Editing a minibinder against a Myxococcia acyl-CoA thioesterase

The starting design was a 72-residue minibinder with two helices resting against loops and strands of an acyl-CoA thioesterase from Myxococcia. Every structure and binding outcome here was computed, not measured.

Target: MPRPHRHTIEVVPADDDIDELDHVSNLVYLRWVLEVARAHSDGRGWDHAAYRRLGAIWVVRRHEVDYLQPARRDERVRVTTWVEPWKRVSCVRCTEIVGDDGRMLARASTTWAFVDLATRRPTAIPDALQQAFVEPA

Starting binder: NKKKKFDEIVDLAYKMAEEYGLDPEEVFDLIDFVAEYIDDPEGLKEAYKEYASSNNPKQVEALKEVIKEFFQ

Predicted complex (target, then binder):
């Protein structure tokens, strides 16, 4: 069974990301989820121009996030993502957010729907798109 | 041919949304579900029970109609 391709970025919380309780705001974790998803897709050759040429786009249907431990000011945080499972018109992107000491800070699952740009109705995910996010056989 | 069958399912699902009063999330859920079985009617037959037990009566009636009109 082919493994999902994994992608990792490193982020550091900014001063503006810290709330009045000296914690990274929960919204920042979602920003990181979206940032790593964009970086992953771009790196696999599926950038905005590719989606425009195809005439379809991903739309978030649902985020599920487990907030396990707070990120610290100036902490180098690793955000890793992969996509599994795939359906005909949707997929689930998993994301793990880990601190520089190895603590799991958050886990997320994001359900993405694939929609036609013109009609905004569900459309089939091309095989080539799906294959870009799995490890080579 | 495969794309044509998929477009027909999408069109039918939106017709059922209007007929049975499905909201946009319920329409997407129907399409997302049936699209997996476009070439697998036996799999749909097995999966139907789970769908029926997990979804409201409007969604179940819409699925029955899609099966009747497309998967027979």
């Amino acid at each position: 069974m082919p493994r999902p391709h994994r992608h990792t970025i490193e982020v550091v919380p900014a001063d503006d990301d810290i709330d009045e309780l000296d914690h990274v705001s929960n919204l920042v974790y979602l920003r990181w989820v979206l940032e790593v998803a964009r970086a992953h897709s771009d790196g696999r050759g599926w950038d905005h121009a590719a989606y425009r040429r195809l005439g379809a786009i991903w739309v978030v249907r649902r985020h599920e996030v487990d907030y396990l431990q707070p990120a610290r000011r100036d902490e180098r945080v690793r955000v890793t993502t992969w996509v599994e499972p795939w359906k005909r018109v949707s997929c689930v992107r998993c994301t793990e957010i880990v601190g520089d000491d190895g603590r799991m800070l958050a886990r997320a699952s994001t359900t993405w729907a694939f929609v036609d740009l013109a009609t905004r109705r569900p459309t089939a995910i091309p095989d080539a798109l799906q294959q870009a996010f799995v490890e080579p056989a | 041919n495969k794309k044509k069958k998929f477009d027909e399912i999408v069109d039918l699902a939106y017709k059922m949304a209007e007929e049975y009063g499905l909201d946009p999330e319920e329409v997407f859920d129907l399409i997302d579900f049936v699209a997996e079985y476009i070439d697998d009617p036996e799999g749909l037959k097995e999966a139907y029970k789970e769908y029926a037990s997990s979804n409201n009566p409007k969604q179940v009636e819409a699925l029955k109609e899609v099966i009747k009109e497309f998967f027979q």

On binder helix 1, Phe6 lay against target Val89, Pro122 and Thr123, while Val10, Asp11 and Tyr14 gathered around target Arg121. On helix 2, Phe28 touched target Arg61, Val89, Ala113 and Pro122, and Ile31 met the same proline. Binder Asp32, Ala35 and Glu36 faced the target's Lys87–Ser90 stretch.

All edits were to the binder, each made on the best design so far, called the parent sequence.

1. The Phe6→Asn, Asp32→Glu candidate was predicted to be a far worse binder than the parent sequence. Asn6 kept none of the ring's contacts, Glu32 lacked aspartate's salt bridge to target Lys87, and the binder sat differently. Either edit could have been responsible.

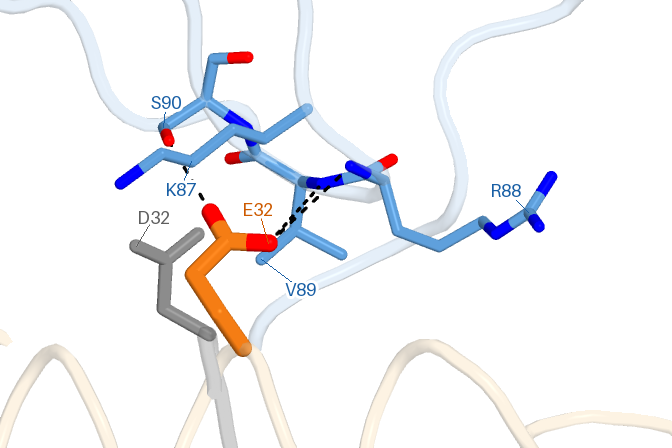
Asp32→Glu beside target Lys87, Arg88, Val89 and Ser90, with the old side chain gray, the new one orange and target residues blue. Each close-up shows one of several predicted models, with close polar atoms joined by dashes; the text goes by what most predictions agree on, which may be fewer bonds.

2. With Asp7→Lys, the complex was expected to be about as stable as before. Neither side chain made lasting contact from this helix 1 position, which probably explains why charge reversal was tolerated. The edit was not kept.

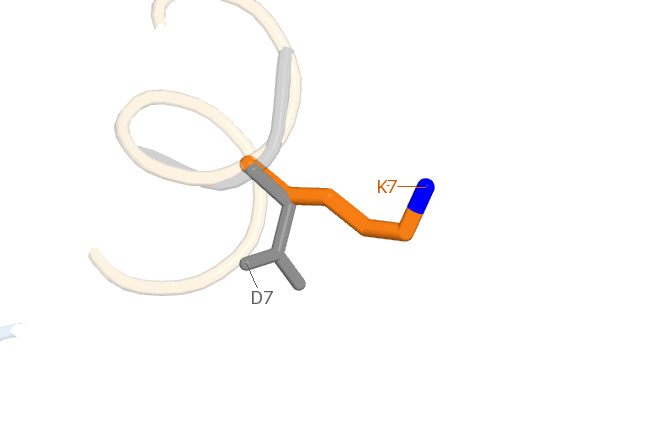
Asp7→Lys, with no target residue near enough to draw.

3. The Phe28→Ile candidate, modelled with the target, seemed a weaker binder. Isoleucine still met target Val89 and Pro122 but missed Arg61 and Ala113, and binder Asp32 lost its salt bridge. In this background, the smaller side chain may have left the strand surface poorly covered.

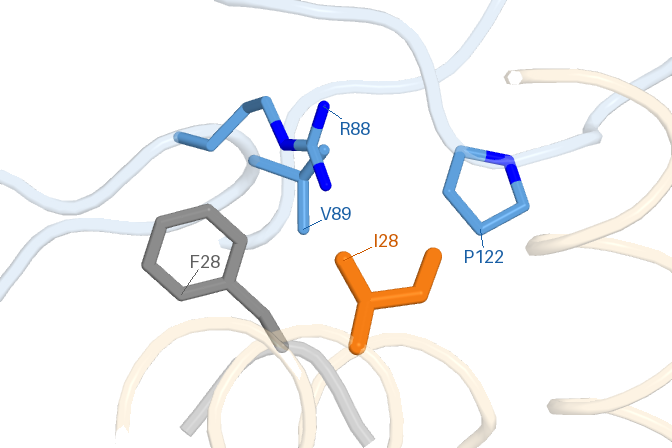
Phe28→Ile near target Arg88, Val89 and Pro122, with the old binder overlaid on the new pose.

4. The Val10→Gln, Phe28→Tyr candidate was expected to bind far less tightly than the parent sequence. Gln10 stayed against target Arg121 and added a hydrogen bond to the target's Pro122 backbone, but Tyr28 lost target Arg61 and Val89. Burying new polar groups may have been costly at either position.

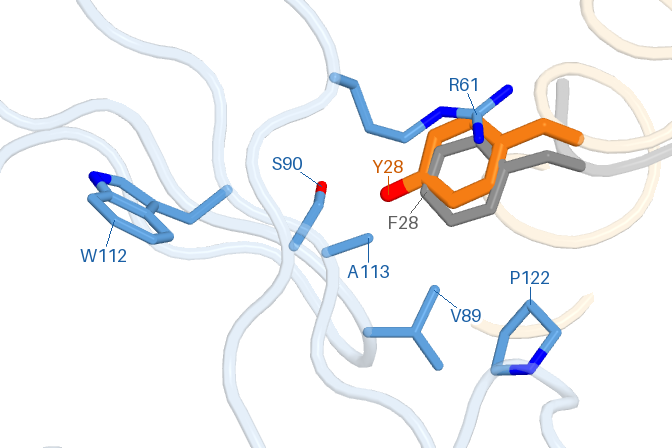
Phe28→Tyr among target Arg61, Val89, Ser90, Trp112, Ala113 and Pro122.

5. Phe6→Met gave a better predicted binder than the parent sequence. Methionine kept target Val89 and exchanged Pro122 and Thr123 for Ala124. A flexible, nonpolar chain perhaps fitted between these loops more easily than a rigid ring. Met6 was carried forward.

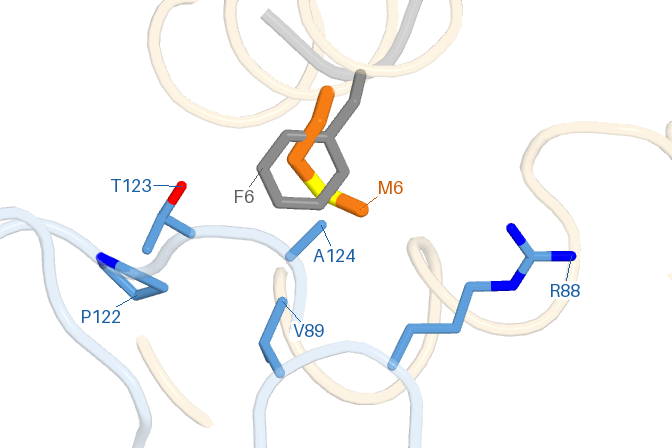
Phe6→Met near target Arg88, Val89, Pro122, Thr123 and Ala124.

6. With Phe28→Asn, the complex was predicted to be much less stable. The ring had rested on target Arg61, Ala113 and Pro122, whereas asparagine only grazed the area. A small polar amide probably made a poor partner for this largely nonpolar patch.

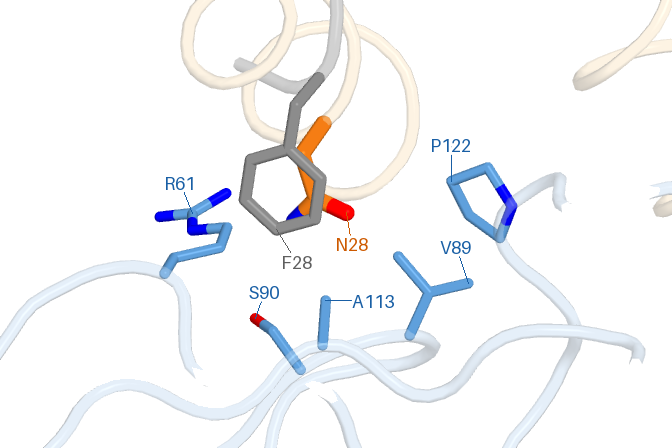
Phe28→Asn facing target Arg61, Val89, Ser90, Ala113 and Pro122.

7. The Met6→Phe, Asp32→Asn candidate looked a much weaker binder when modelled. Phe6 regained target Pro122 and Thr123. Neutral Asn32 kept the hydrogen bond to target Ser90 but lost Lys87, and the binder shifted. Since Phe6 also undid an earlier gain, the missing charge cannot take all the blame.

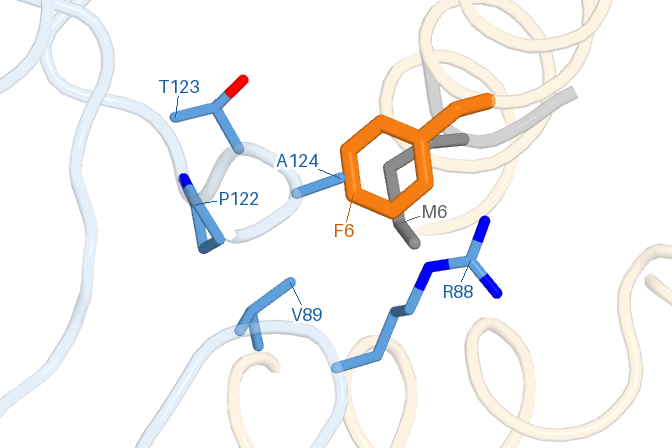
Met6→Phe beside target Arg88, Val89, Pro122, Thr123 and Ala124.

8. The Met6→Phe, Ile31→Arg candidate was expected to bind far less tightly than the parent sequence. It could not be placed reliably, so its contacts are unknown. Ile31 had lain on target Pro122, where a long, charged side chain plausibly fitted badly, though that edit was never tried alone.

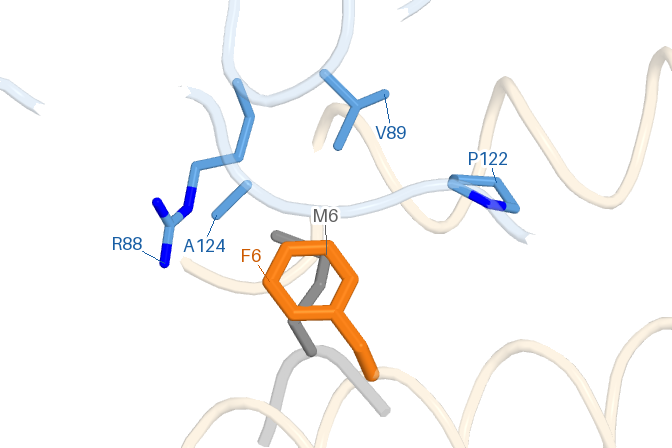
Met6→Phe with target Arg88, Val89, Pro122 and Ala124.

9. Asp32→Glu alone made a far worse predicted binder than the parent sequence. Glutamate gained hydrogen bonds to the backbone of target Arg88, Val89 and Ser90, but lost the Lys87 salt bridge and Val89 packing, and the binder adopted another pose. With charge unchanged, the extra methylene was the likely problem, and it may also explain the first candidate.

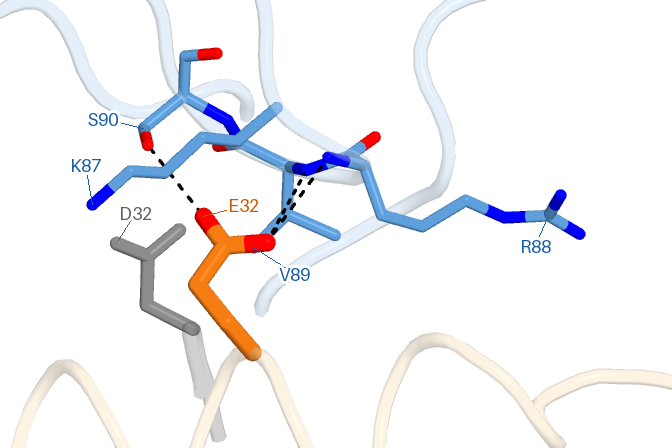
Asp32→Glu against target Lys87, Arg88, Val89 and Ser90.

10. With Pro24→Glu and Ala35→Gly, both on helix 2, the complex was predicted to be more stable. Pro24 had made no lasting contact, whereas Glu24 brushed the oppositely charged target Arg61. Ala35 had only grazed target Arg88 and Val89, while Gly35 hydrogen-bonded to Arg88 through its own backbone. Either edit could have helped, and both were kept.

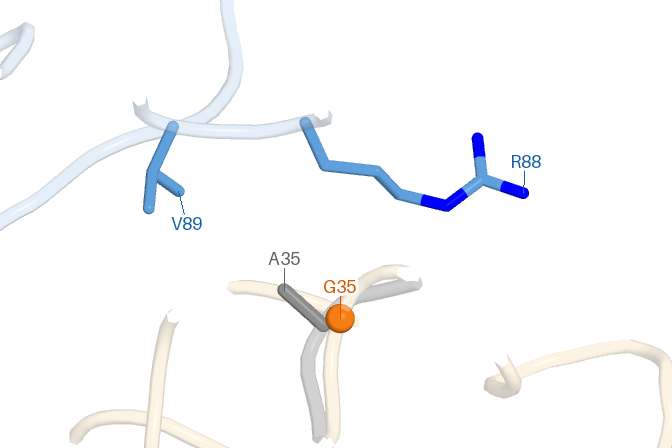
Ala35→Gly next to target Arg88 and Val89.

11. The Phe28→Val, Asn56→Ser candidate, once modelled, seemed little different as a binder. Valine gave up the ring's packing and only skimmed target Val89, Ser90 and Pro122, while binder loop position 56 stayed out of contact. New bonds from binder Asp32 to the target backbone, and a salt bridge from Glu36 to target Arg88, may have compensated. Neither edit was kept.

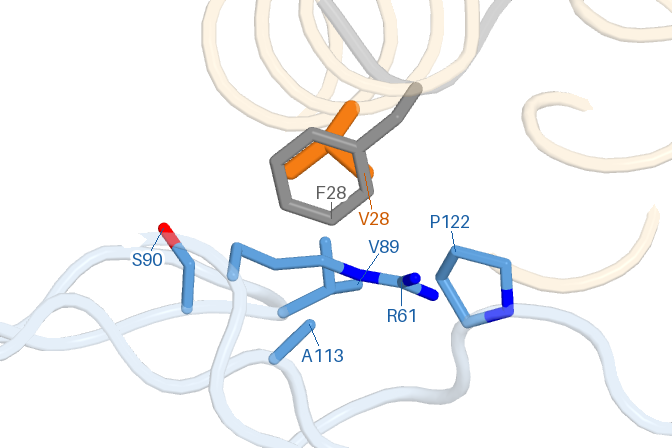
Phe28→Val near target Arg61, Val89, Ser90, Ala113 and Pro122.

12. The Glu24→Leu, Glu36→Gly candidate was expected to bind much less tightly than the parent sequence. No trustworthy placement emerged. Glu24 had been near target Arg61, and Glu36 had touched target Lys87 and hydrogen-bonded to the Arg88 backbone. Removing two acids facing basic residues may have hurt, as might a second consecutive glycine in helix 2.

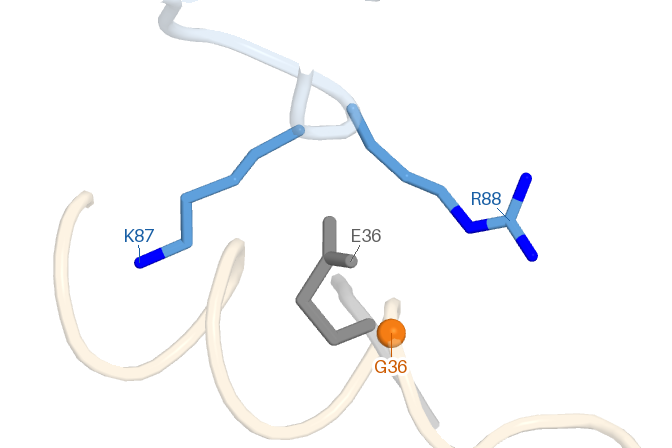
Glu36→Gly near target Lys87 and Arg88, with the candidate overlaid on the earlier design's pose.

13. Modelled in the complex, the Glu36→Lys candidate appeared a weaker binder. Lysine lost the contact with target Lys87 and the backbone hydrogen bond to Arg88, which it scarcely reached. A positive charge was probably unwelcome beside these two basic residues.

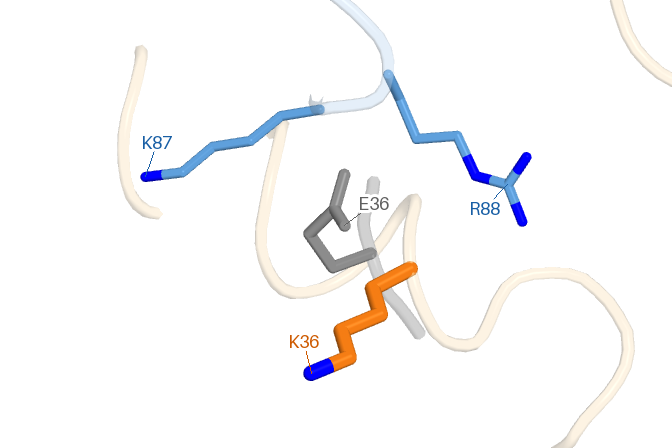
Glu36→Lys beside target Lys87 and Arg88.

14. The Glu25→Leu, Phe28→Ile candidate was expected to bind more tightly than the parent sequence. Glu25 on helix 2 had only brushed target Arg61 and Arg62. Now binder Glu24, Leu25 and Ile28 all pressed against that Arg61, although Ile28 lacked the ring's contacts with target Ala113 and Pro122. Isoleucine alone had hurt earlier, so Leu25 or the intervening edits probably changed what position 28 needed. Both edits were carried forward.

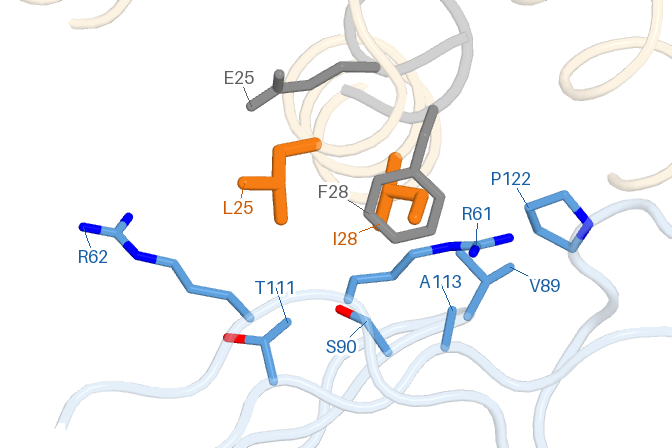
Phe28→Ile and Glu25→Leu with target Arg61, Arg62, Val89, Ser90, Thr111, Ala113 and Pro122.

15. Asp7→Lys, tried in the new background, gave about as good a predicted binder as the parent sequence. Binder Ile28 picked up target Ala113, but position 7 again had no stable partner. Asp7 stayed.

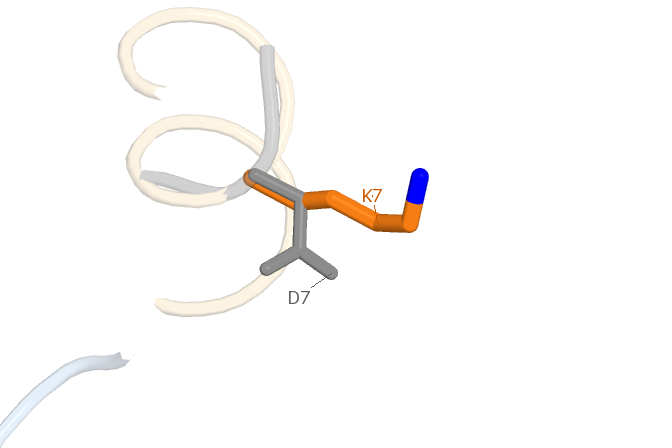
Asp7→Lys, with no target residue within drawing range.

16. With Tyr14→Glu, the complex was predicted to be far less stable. Glutamate formed a salt bridge with target Arg121 but gave up the ring's packing on Arg121 and Pro122. The binder shifted, and its Glu24 and Ile28 left target Arg61. The broad ring apparently positioned the binder in a way a charge pair could not.

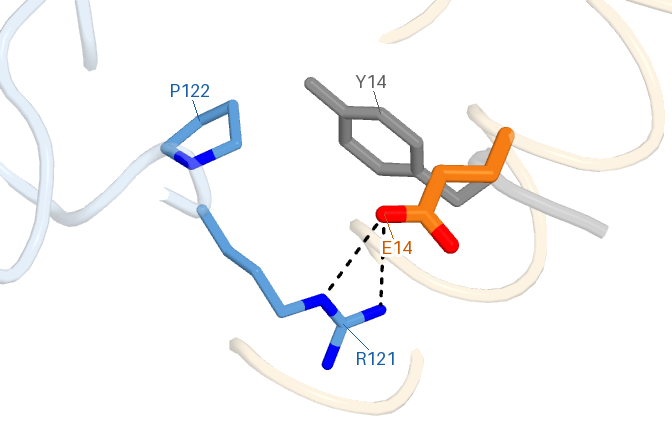
Tyr14→Glu beside target Arg121 and Pro122.

The best design overall was candidate 14, carrying Phe6→Met, Pro24→Glu, Glu25→Leu, Phe28→Ile and Ala35→Gly. It was predicted to bind far better than the start, with a confidently modelled interface.

Final binder: NKKKKMDEIVDLAYKMAEEYGLDELEVIDLIDFVGEYIDDPEGLKEAYKEYASSNNPKQVEALKEVIKEFFQ

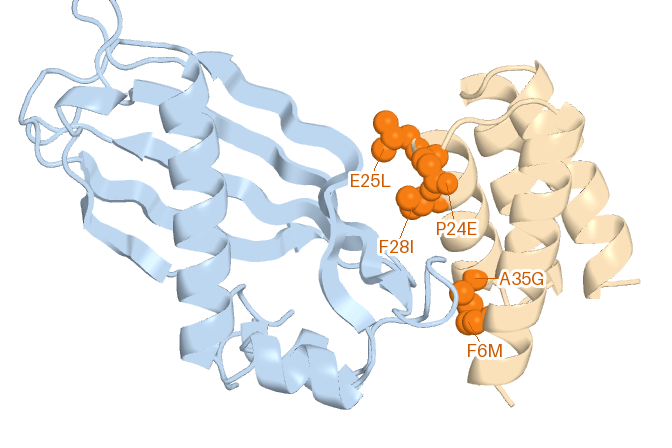
The final complex, with the target pale blue, the binder pale orange and side chains that differ from the start as orange spheres.

On binder helix 1, the predictions favor flexible, nonpolar methionine at 6 against target Ala124, and tyrosine at 14 over target Arg121 and Pro122. Binder Val10 and Asp11 complete the grip on that arginine with packing and a salt bridge.

On helix 2, they favor an acid at 24 and aliphatic side chains at 25 and 28, as a group around target Arg61, with nonpolar Ile31 on target Val89 and Pro122. Along target Lys87–Ser90, they favor short, acidic Asp32 and an acid at 36, with Gly35 supported only as part of a pair. The salt bridge from Asp32 to target Lys87 appeared dispensable, since the final design lacked it.

The predictions argue against lengthening binder Asp32 to glutamate, or placing asparagine at 28, lysine at 36 or glutamate at 14. Extra hydrogen bonds or salt bridges did not rescue candidates in which the binder moved out of position.